User: One lone histidine sits among the leucines, valines and threonines of a helical surface on a DUF4164 family protein from unclassified Leptolyngbyaceae, and a three-helix minibinder is modelled against that surface. These are the sequences, each numbered from its first residue.
Target: MTSPSSTHSDDRIDILIDQVGRLTEGITEFRLLMERSSAEFRADLAEFRTDMAELKTTVQRQAATAEHLVQTTDRLVRIVETLIQRQQAESIAD
Starting design: SSDKDKDKKAKEVQKAMKEILKLQKEVVKAVKEGDIPEVIKALEKLIERIEDGIESLIKNGNPPAAISFFKSVLDIYRVLLKKLKSL

Predicted starting complex, target first:
Amino acid sequence: MTSPSSTHSDDRIDILIDQVGRLTEGITEFRLLMERSSAEFRADLAEFRTDMAELKTTVQRQAATAEHLVQTTDRLVRIVETLIQRQQAESIAD
Amino acid sequence: SSDKDKDKKAKEVQKAMKEILKLQKEVVKAVKEGDIPEVIKALEKLIERIEDGIESLIKNGNPPAAISFFKSVLDIYRVLLKKLKSL
Repeated sequence: MTSPSSTHSDDRIDILIDQVGRLTEGITEFRLLMERSSAEFRADLAEFRTDMAELKTTVQRQAATAEHLVQTTDRLVRIVETLIQRQQAESIAD
Repeated sequence: SSDKDKDKKAKEVQKAMKEILKLQKEVVKAVKEGDIPEVIKALEKLIERIEDGIESLIKNGNPPAAISFFKSVLDIYRVLLKKLKSL
């Protein structure tokens, strides 16, 4: 003896679950695209650092200086962007 | 190219990087003072040095990887300068 299949309220719950699932997939896909873009930038920097290190046997001092320059550039970008954000907030307040 | 030529190119790249590091310190000082006109001035000087450095590196036949490195750094600073000037 078999039970009848789902009721109408069960069908609407299944539709809602499916719609939430599709939204969740879209949000997850968007997050992965954002993370990939950042990861691709970091991978490009790492590849550049590797290329400079391959010159190491003849220009080892250059590789160390380039590494330092990458780090100081990143730090400087962060402090300038912070200054820009503060200036923009002050302009809005005025 | 000769070993002497490679040594000259290596010294040129090193000099350019050290000068950029020095000019970065001037930008940091201006940022700490909160003096936006001085930050713009220091960034313009830094960008000009990188531009001149890239031109010289190309003329002297430096490796594409070195030139690409400085171009990447230059692009970053050009974006920052544009943002600052739009305030």
How far can the outcomes be trusted?

Reply: Both the structures and the effects on binding are computed, not measured, and real binding may differ. In the starting model, helix 1 of the binder runs along the target, with Leu21 against that histidine, His68. Helix 3 covers the neighbouring stretch, and helix 2 touches only the edge.

User: Take Asp7 to Ile and Ala10 to Ser in helix 1, with Val39 to Thr in helix 2. What happens?

Reply: Predicted binding is stronger, so this mutant becomes the current lead. Asp7 has no steady target contact, while Ile7 rests against the target's Asp51, Glu54 and Leu55. Ser10 keeps the backbone hydrogen bond to target Gln62 and adds one from its side chain. Val39 only grazes target Leu83, and Thr39 loses that. Swapping an acid for a greasy side chain near target acids and Leu55 may help, but the three edits are not separated.

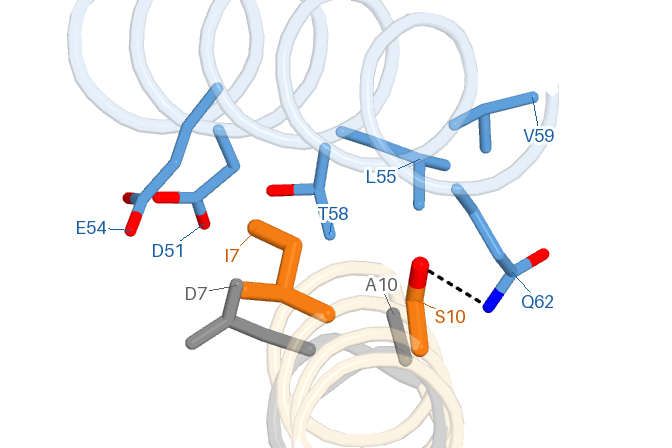
Asp7 to Ile and Ala10 to Ser, near target Asp51, Glu54, Leu55, Thr58, Val59 and Gln62: old side chains gray, new ones orange, target residues blue, with the old binder laid onto the new pose. Only one of the repeated predictions is pictured each time, with dashes for its possible hydrogen bonds; a bond that most other predictions lack is treated as absent in the text.

User: Next, Val28 to Asp in helix 1, plus Tyr77 to Leu and Leu80 to Ile in helix 3?

Reply: This mutant is predicted to impair binding; the current lead stays. Asp28 gains a salt bridge with target Arg75 and a hydrogen bond to Thr72. Leu77, however, lacks the hydrogen bond that Tyr77 makes to target Thr73, and no longer touches Leu76. Ile80 still meets Val77 but leaves Val80. The binder also shifts, and Lys4 loses its salt bridge with target Asp51. The new polar contacts apparently don't repay these losses, though no single edit can be blamed.

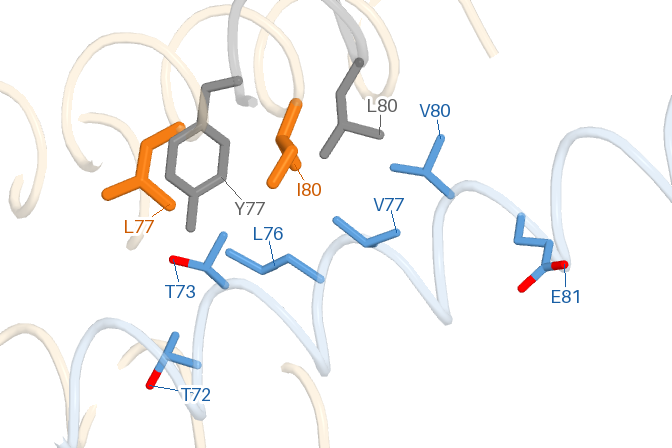
Tyr77 to Leu and Leu80 to Ile, near target Thr72, Thr73, Leu76, Val77, Val80 and Glu81.

User: What of three helix 1 edits together: Lys4 to Met, Lys18 to Arg and Ile20 to Arg?

Reply: Predicted binding is much weaker, and the lead is unchanged. In the lead, Lys4 forms salt bridges with target Glu47 and Asp51, Ile20 lies on Leu69, and Lys18 hardly meets Thr65. The mutant's placement is too uncertain to read new contacts. A plausible reason is that Met4 gives up a charge that suits the target's acids while Arg20 puts one beside a leucine.

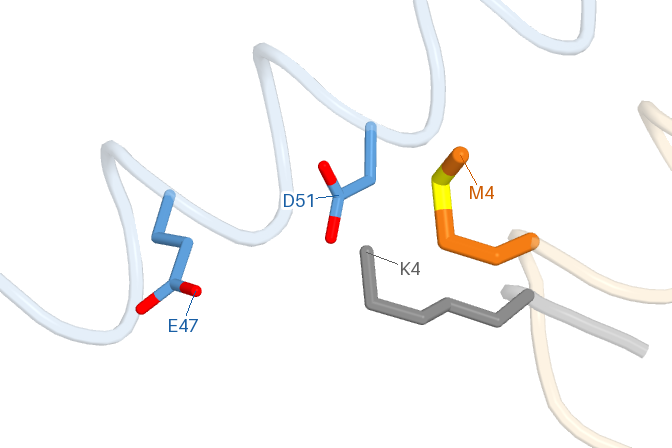
Lys4 to Met, near target Glu47 and Asp51.

User: And Lys4 to Arg alone?

Reply: Predicted binding is about the same, so the edit isn't carried forward. Arg4 keeps the salt bridge with target Asp51 but not the one with Glu47. Since the positive charge is retained, the swap is probably close to neutral.

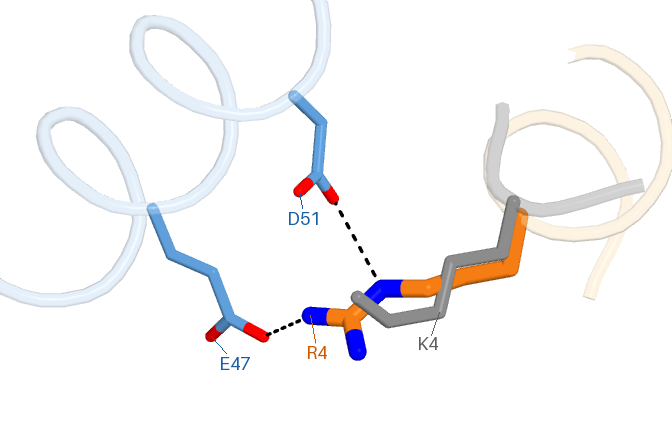
Lys4 to Arg, near target Glu47 and Asp51.

User: Position 28 again, on its own: Val28 to Ala?

Reply: This edit is predicted to improve binding, and the mutant becomes the current lead. Val28 rests on target Leu76; Ala28 just brushes Leu76 and Ile79. Elsewhere, Leu21 and Gln24 regain contacts with target Thr72, and binder Asp3 no longer sits close to the like-charged Asp51. Perhaps the smaller side chain lets the helix settle better, though the contacts don't prove it.

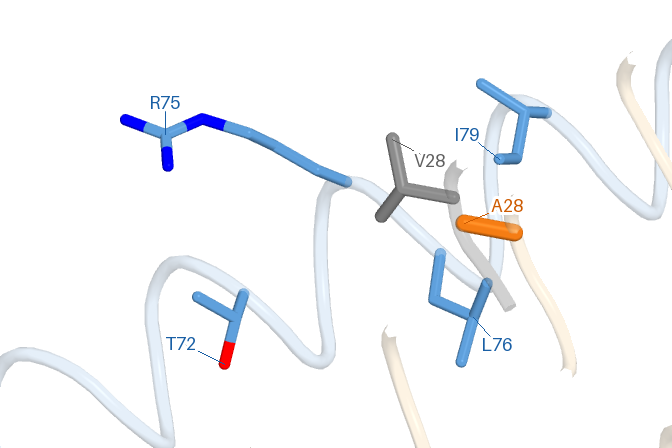
Val28 to Ala, near target Thr72, Arg75, Leu76 and Ile79.

User: In helix 2, Ile36 to Val?

Reply: Predicted binding hardly changes, and the lead stays. Both side chains lie against target Leu83 and Gln87. They are similarly greasy and differ little in size, which fits the flat result.

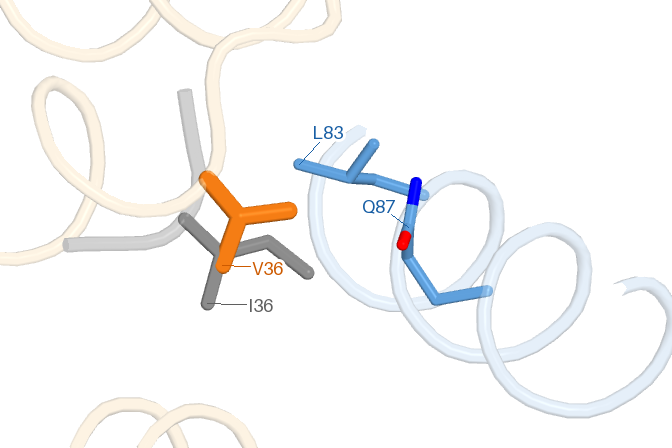
Ile36 to Val, near target Leu83 and Gln87.

User: Suppose Ile7 becomes Lys and Gln24 becomes Glu in helix 1, while Lys83 becomes Arg in helix 3?

Reply: The mutant is predicted to weaken binding and is not kept. Lys7 makes a salt bridge with target Glu54 but gives up Leu55, and Lys11 loses its own salt bridge with Glu54. Glu24 keeps Gln24's contacts with target Thr72, Thr73 and Leu76, and Arg83 keeps the salt bridge with Glu81. The lost greasy contact at position 7 is a likely contributor, not a proven cause.

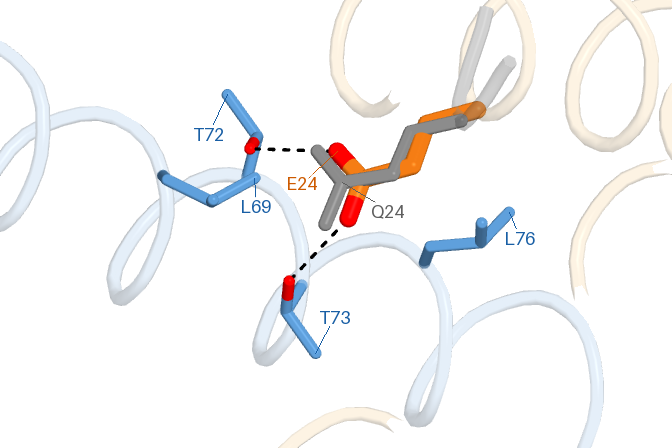
Gln24 to Glu, near target Leu69, Thr72, Thr73 and Leu76.

User: Four at once: Ser10 to Ala, Lys32 to Glu, Ile36 to Val and Tyr77 to His?

Reply: Predicted binding stays level, so the lead does too. Ala10 loses the side-chain hydrogen bond to target Gln62, and His77 loses the one to Thr73 along with contact to Leu76. Glu32 gains a salt bridge with target Arg75, where Lys32 has no steady contact. Val36 again matches Ile36. Gains and losses may offset each other, since Glu32 brings a charge opposite to Arg75's.

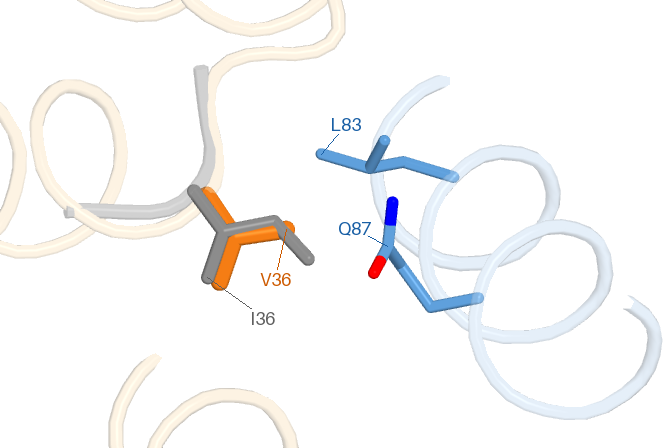
Ile36 to Val, near target Leu83 and Gln87.

User: Then Ile7 to Gln, Leu80 to Ile and Lys83 to Arg?

Reply: Predicted binding is weaker, and the lead holds. Gln7 has no steady contact, whereas Ile7 lies on target Glu54 and Leu55. Ile80 keeps Val77 and Val80 but drops Glu81; Arg83 keeps its salt bridge with Glu81. Polar Gln is probably a poorer match for Leu55, though the edits come as a group.

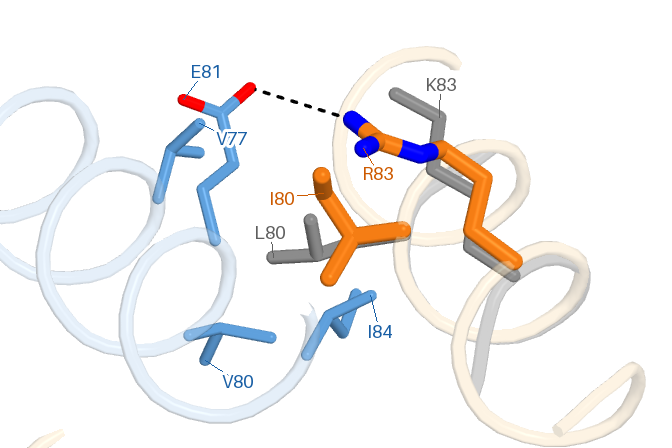
Leu80 to Ile and Lys83 to Arg, near target Val77, Val80, Glu81 and Ile84.

User: What does Phe69 to Met do in helix 3?

Reply: Little: predicted binding is about the same, and the edit is not adopted. Phe69 lies against target Ala66, Leu69 and Val70, while Met69 only skims the first two. The thinner contact would suggest a loss, so the contacts don't explain the result.

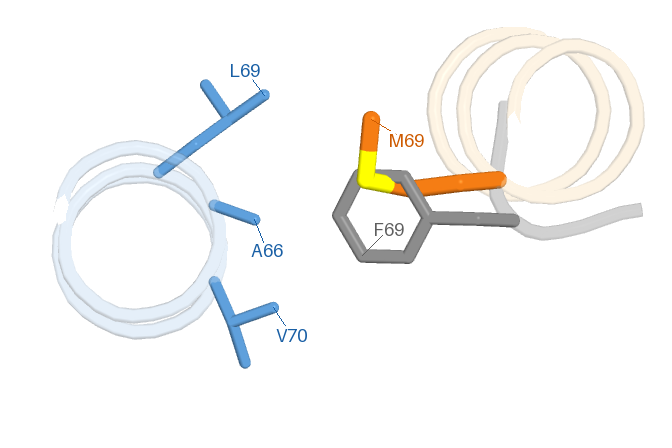
Phe69 to Met, near target Ala66, Leu69 and Val70.

User: Lys11 to Tyr, Gln24 to Ser and Phe69 to Ala?

Reply: Together they are predicted to impair binding severely, so the lead remains. Tyr11 trades a salt bridge with target Glu54 for a glancing touch on Thr58 and Arg61. Ser24 loses the hydrogen bonds to Thr72 and Thr73, and Ala69 reaches nothing steadily. All three sites lose contact; the shorter side chains at 24 and 69 probably contribute.

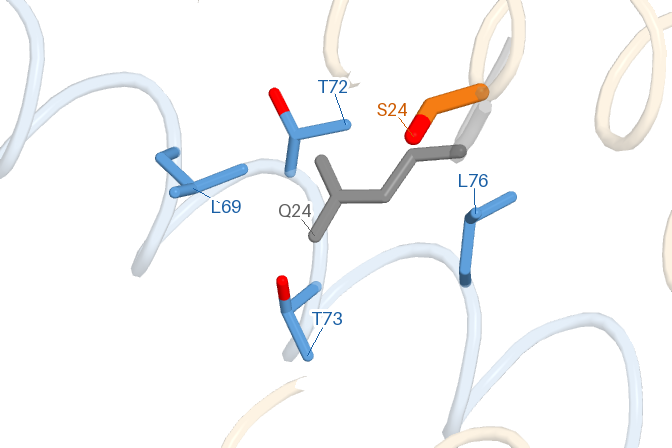
Gln24 to Ser, near target Leu69, Thr72, Thr73 and Leu76.

User: Now Val13 to Asn, Leu21 to Phe, Ile36 to Met and Leu84 to Val?

Reply: Predicted binding is far weaker, and the lead stands. Phe21 keeps target His68 and Leu69 but swaps Thr72 for Thr65. Asn13 meets Gln62 only lightly, Met36 keeps Ile36's contacts, and Val84 loses Val80. Nearby, Gln14 loses its hydrogen bond to target Thr65. Bulkier Phe21 may disturb its neighbours, but the group hides each edit's share.

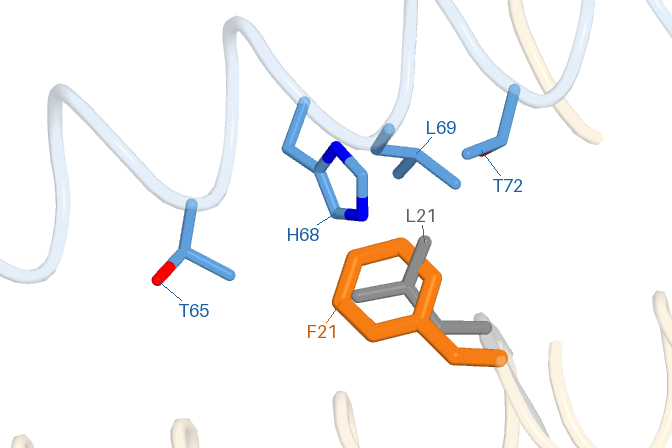
Leu21 to Phe, near target Thr65, His68, Leu69 and Thr72.

User: Lys6 to Met, Ala28 to Ile, Leu80 to Val, and Leu87 to Phe in the C-terminal loop?

Reply: This mutant is predicted to weaken binding greatly; the lead is kept. Met6 still meets target Leu55, and Ile28 gains fuller contact with Leu76 and Ile79. Yet Val80 loses Val77 and Glu81, Phe87 loses Gln87, and Leu21 and Gln24 lose contacts with Thr72. Added bulk at position 28 may be unwelcome, though this group can't establish it.

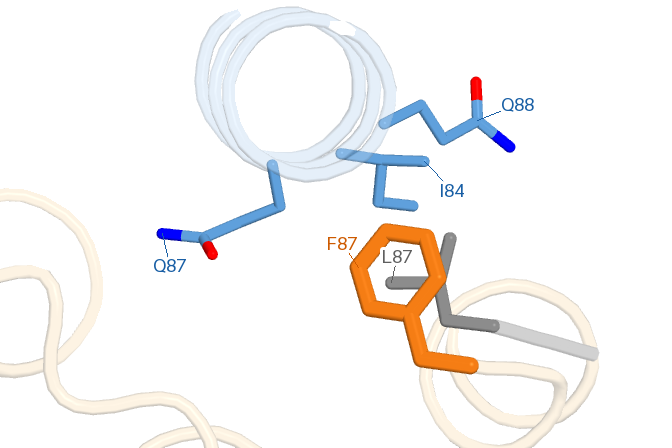
Leu87 to Phe, near target Ile84, Gln87 and Gln88.

User: Lys11 to Asn by itself?

Reply: No real change in predicted binding, so the lead stays put. Asn11 exchanges the salt bridge with target Glu54 for a hydrogen bond to Arg61. One polar contact seems to stand in for another.

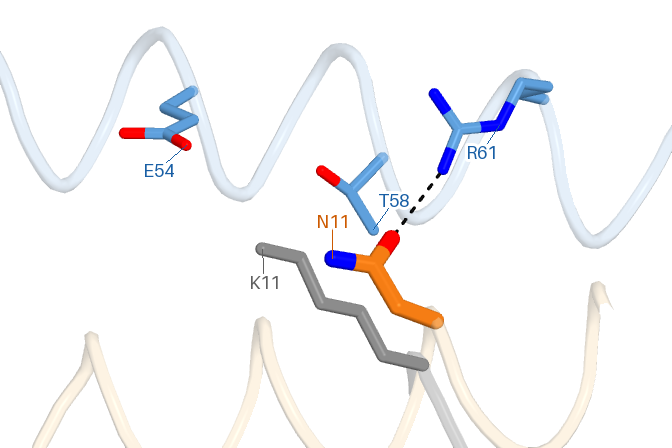
Lys11 to Asn, near target Glu54, Thr58 and Arg61.

User: Gln14 to Asn, Leu84 to Lys and Leu87 to Ile?

Reply: Predicted binding is much weaker, and the lead is untouched. Asn14 loses target Arg61 and Thr65 and lies on Gln62 instead. Lys84 keeps Ile84 but leaves Val80, while Ile87 retains all of Leu87's contacts. A charge at 84, beside greasy target residues, is a reasonable suspect.

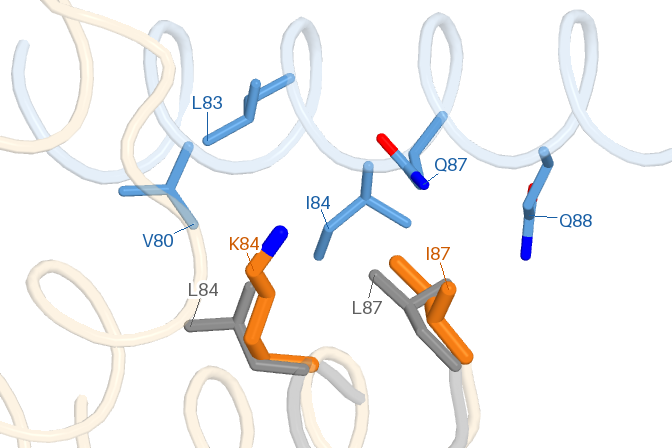
Leu84 to Lys and Leu87 to Ile, near target Val80, Leu83, Ile84, Gln87 and Gln88.

User: Lys6 to Ser, Ile20 to Trp and Gln24 to Lys?

Reply: The group is predicted to impair binding strongly and is dropped. Ser6 scarcely reaches target Leu55, and Trp20 loses Ile20's hold on Leu69. Lys24 keeps the hydrogen bonds to Thr72 and Thr73 and adds one to the backbone of Leu69, but Phe69 of the binder loses Ala66 and Leu69. Trp20 may simply be too large here.

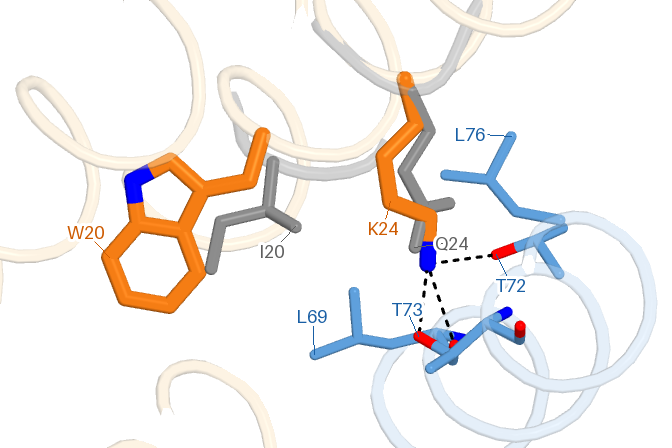
Ile20 to Trp and Gln24 to Lys, near target Leu69, Thr72, Thr73 and Leu76.

User: Lys11 to Trp, Met17 to Asn, Gln24 to Met and Leu84 to Arg?

Reply: Predicted binding is far weaker, and the lead remains. The binder adopts a different pose: Trp11 has no steady contact, Asn17 leaves target Gln62, Thr65, Ala66 and Leu69 for Ile84, and Met24 loses its hydrogen bonds to Thr72 and Thr73. Arg84 only grazes a distant stretch. Polar or charged groups replacing greasy ones at 17 and 84 may undermine the original pose.

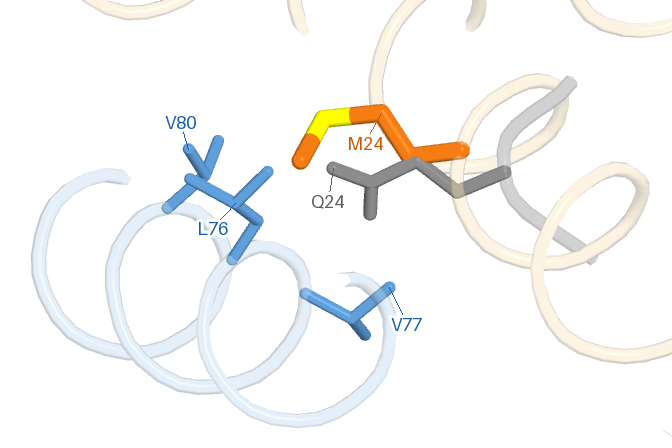
Gln24 to Met, near target Leu76, Val77 and Val80, with the old binder laid onto the new pose.

User: Asp3 to Ile, Val13 to Phe and Gln14 to Ile in helix 1, with Glu55 to Pro in helix 2?

Reply: Predicted binding is stronger, and this mutant becomes the current lead. Asp3 only skims the target, whereas Ile3 rests firmly on Phe48, Asp51, Met52 and Leu55. Phe13 stays on Gln62. Ile14 gives up the hydrogen bond to Thr65 but meets Arg61 and Gln62. Position 55 has no steady contact either way. Replacing acidic Asp3 with a greasy side chain probably helps, but the credit can't be divided.

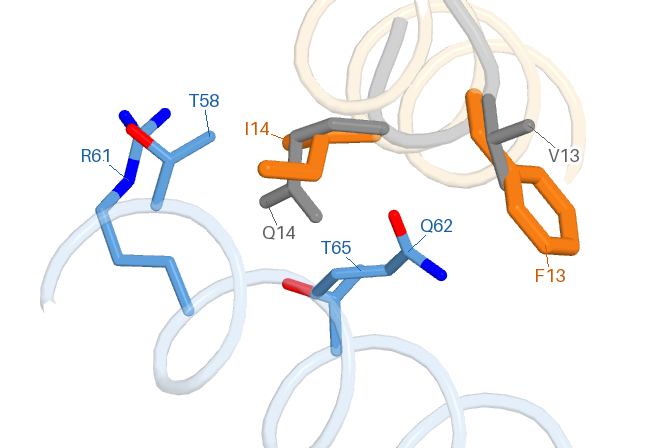
Val13 to Phe and Gln14 to Ile, near target Thr58, Arg61, Gln62 and Thr65.

User: On that lead, Lys11 to Arg, Ile14 to Leu, Phe69 to Ile and Leu84 to Asn?

Reply: The mutant is predicted to weaken binding greatly, so the lead survives. The pose changes: Arg11 loses target Glu54, Leu14 moves to Val77, Val80, Glu81 and Ile84, Ile69 lands on Leu23, Gly26 and Ile27, and Asn84 hydrogen-bonds to Gln62. Polar Asn84 may weaken the greasy contact that Leu84 makes with Val80 and Ile84, but the group leaves this open.

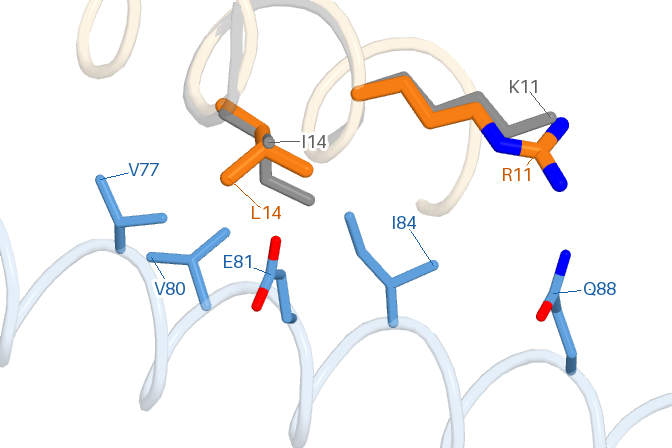
Lys11 to Arg and Ile14 to Leu, near target Val77, Val80, Glu81, Ile84 and Gln88, with the old binder laid onto the new pose.

User: Which design is best overall, and what does this target want from a binder?

Reply: The best is the mutant with Ile3, Phe13, Ile14 and Pro55, which also carries Ile7, Ser10, Ala28 and Thr39. Its predicted binding is far stronger than the starting design's.
Final design: SSIKDKIKKSKEFIKAMKEILKLQKEVAKAVKEGDIPETIKALEKLIERIEDGIPSLIKNGNPPAAISFFKSVLDIYRVLLKKLKSL

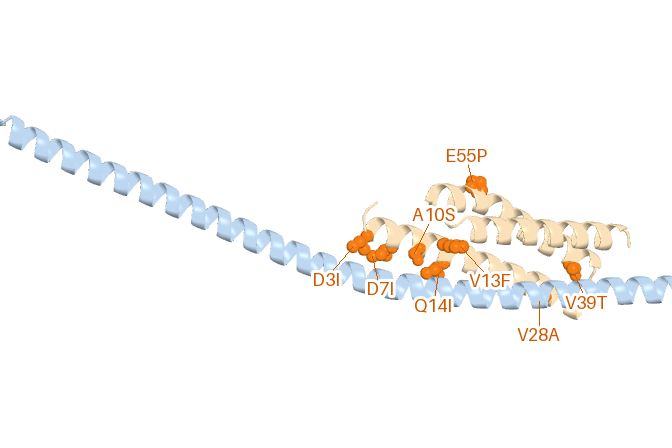
The whole final complex, target pale blue and binder pale orange, with side chains that differ from the start as orange spheres.

The predictions favor a greasy strip along helix 1, completed by helix 3. Near target Phe48 to Leu55, they favor Ile at 3 and 7, with a positive charge at 4 for Glu47 and Asp51; Lys or Arg serves there. Further along, Met17, Ile20 and Leu21 cover target Gln62 to Thr72, and Gln24 adds hydrogen bonds to Thr72 and Thr73. Leu80 and Leu84 meet the valines and Ile84 beyond.

Small Ala is favored over Val at 28. Some sites are forgiving: Ile or Val at 36, Phe or Met at 69, Lys or Asn at 11.

What to avoid is less certain, because the evidence comes from grouped edits: polar side chains at 7, charge or Trp at 20, and polar or charged groups at 84. Every replacement of Gln24 or Leu80 also sits in a losing group, so keeping both is the cautious choice.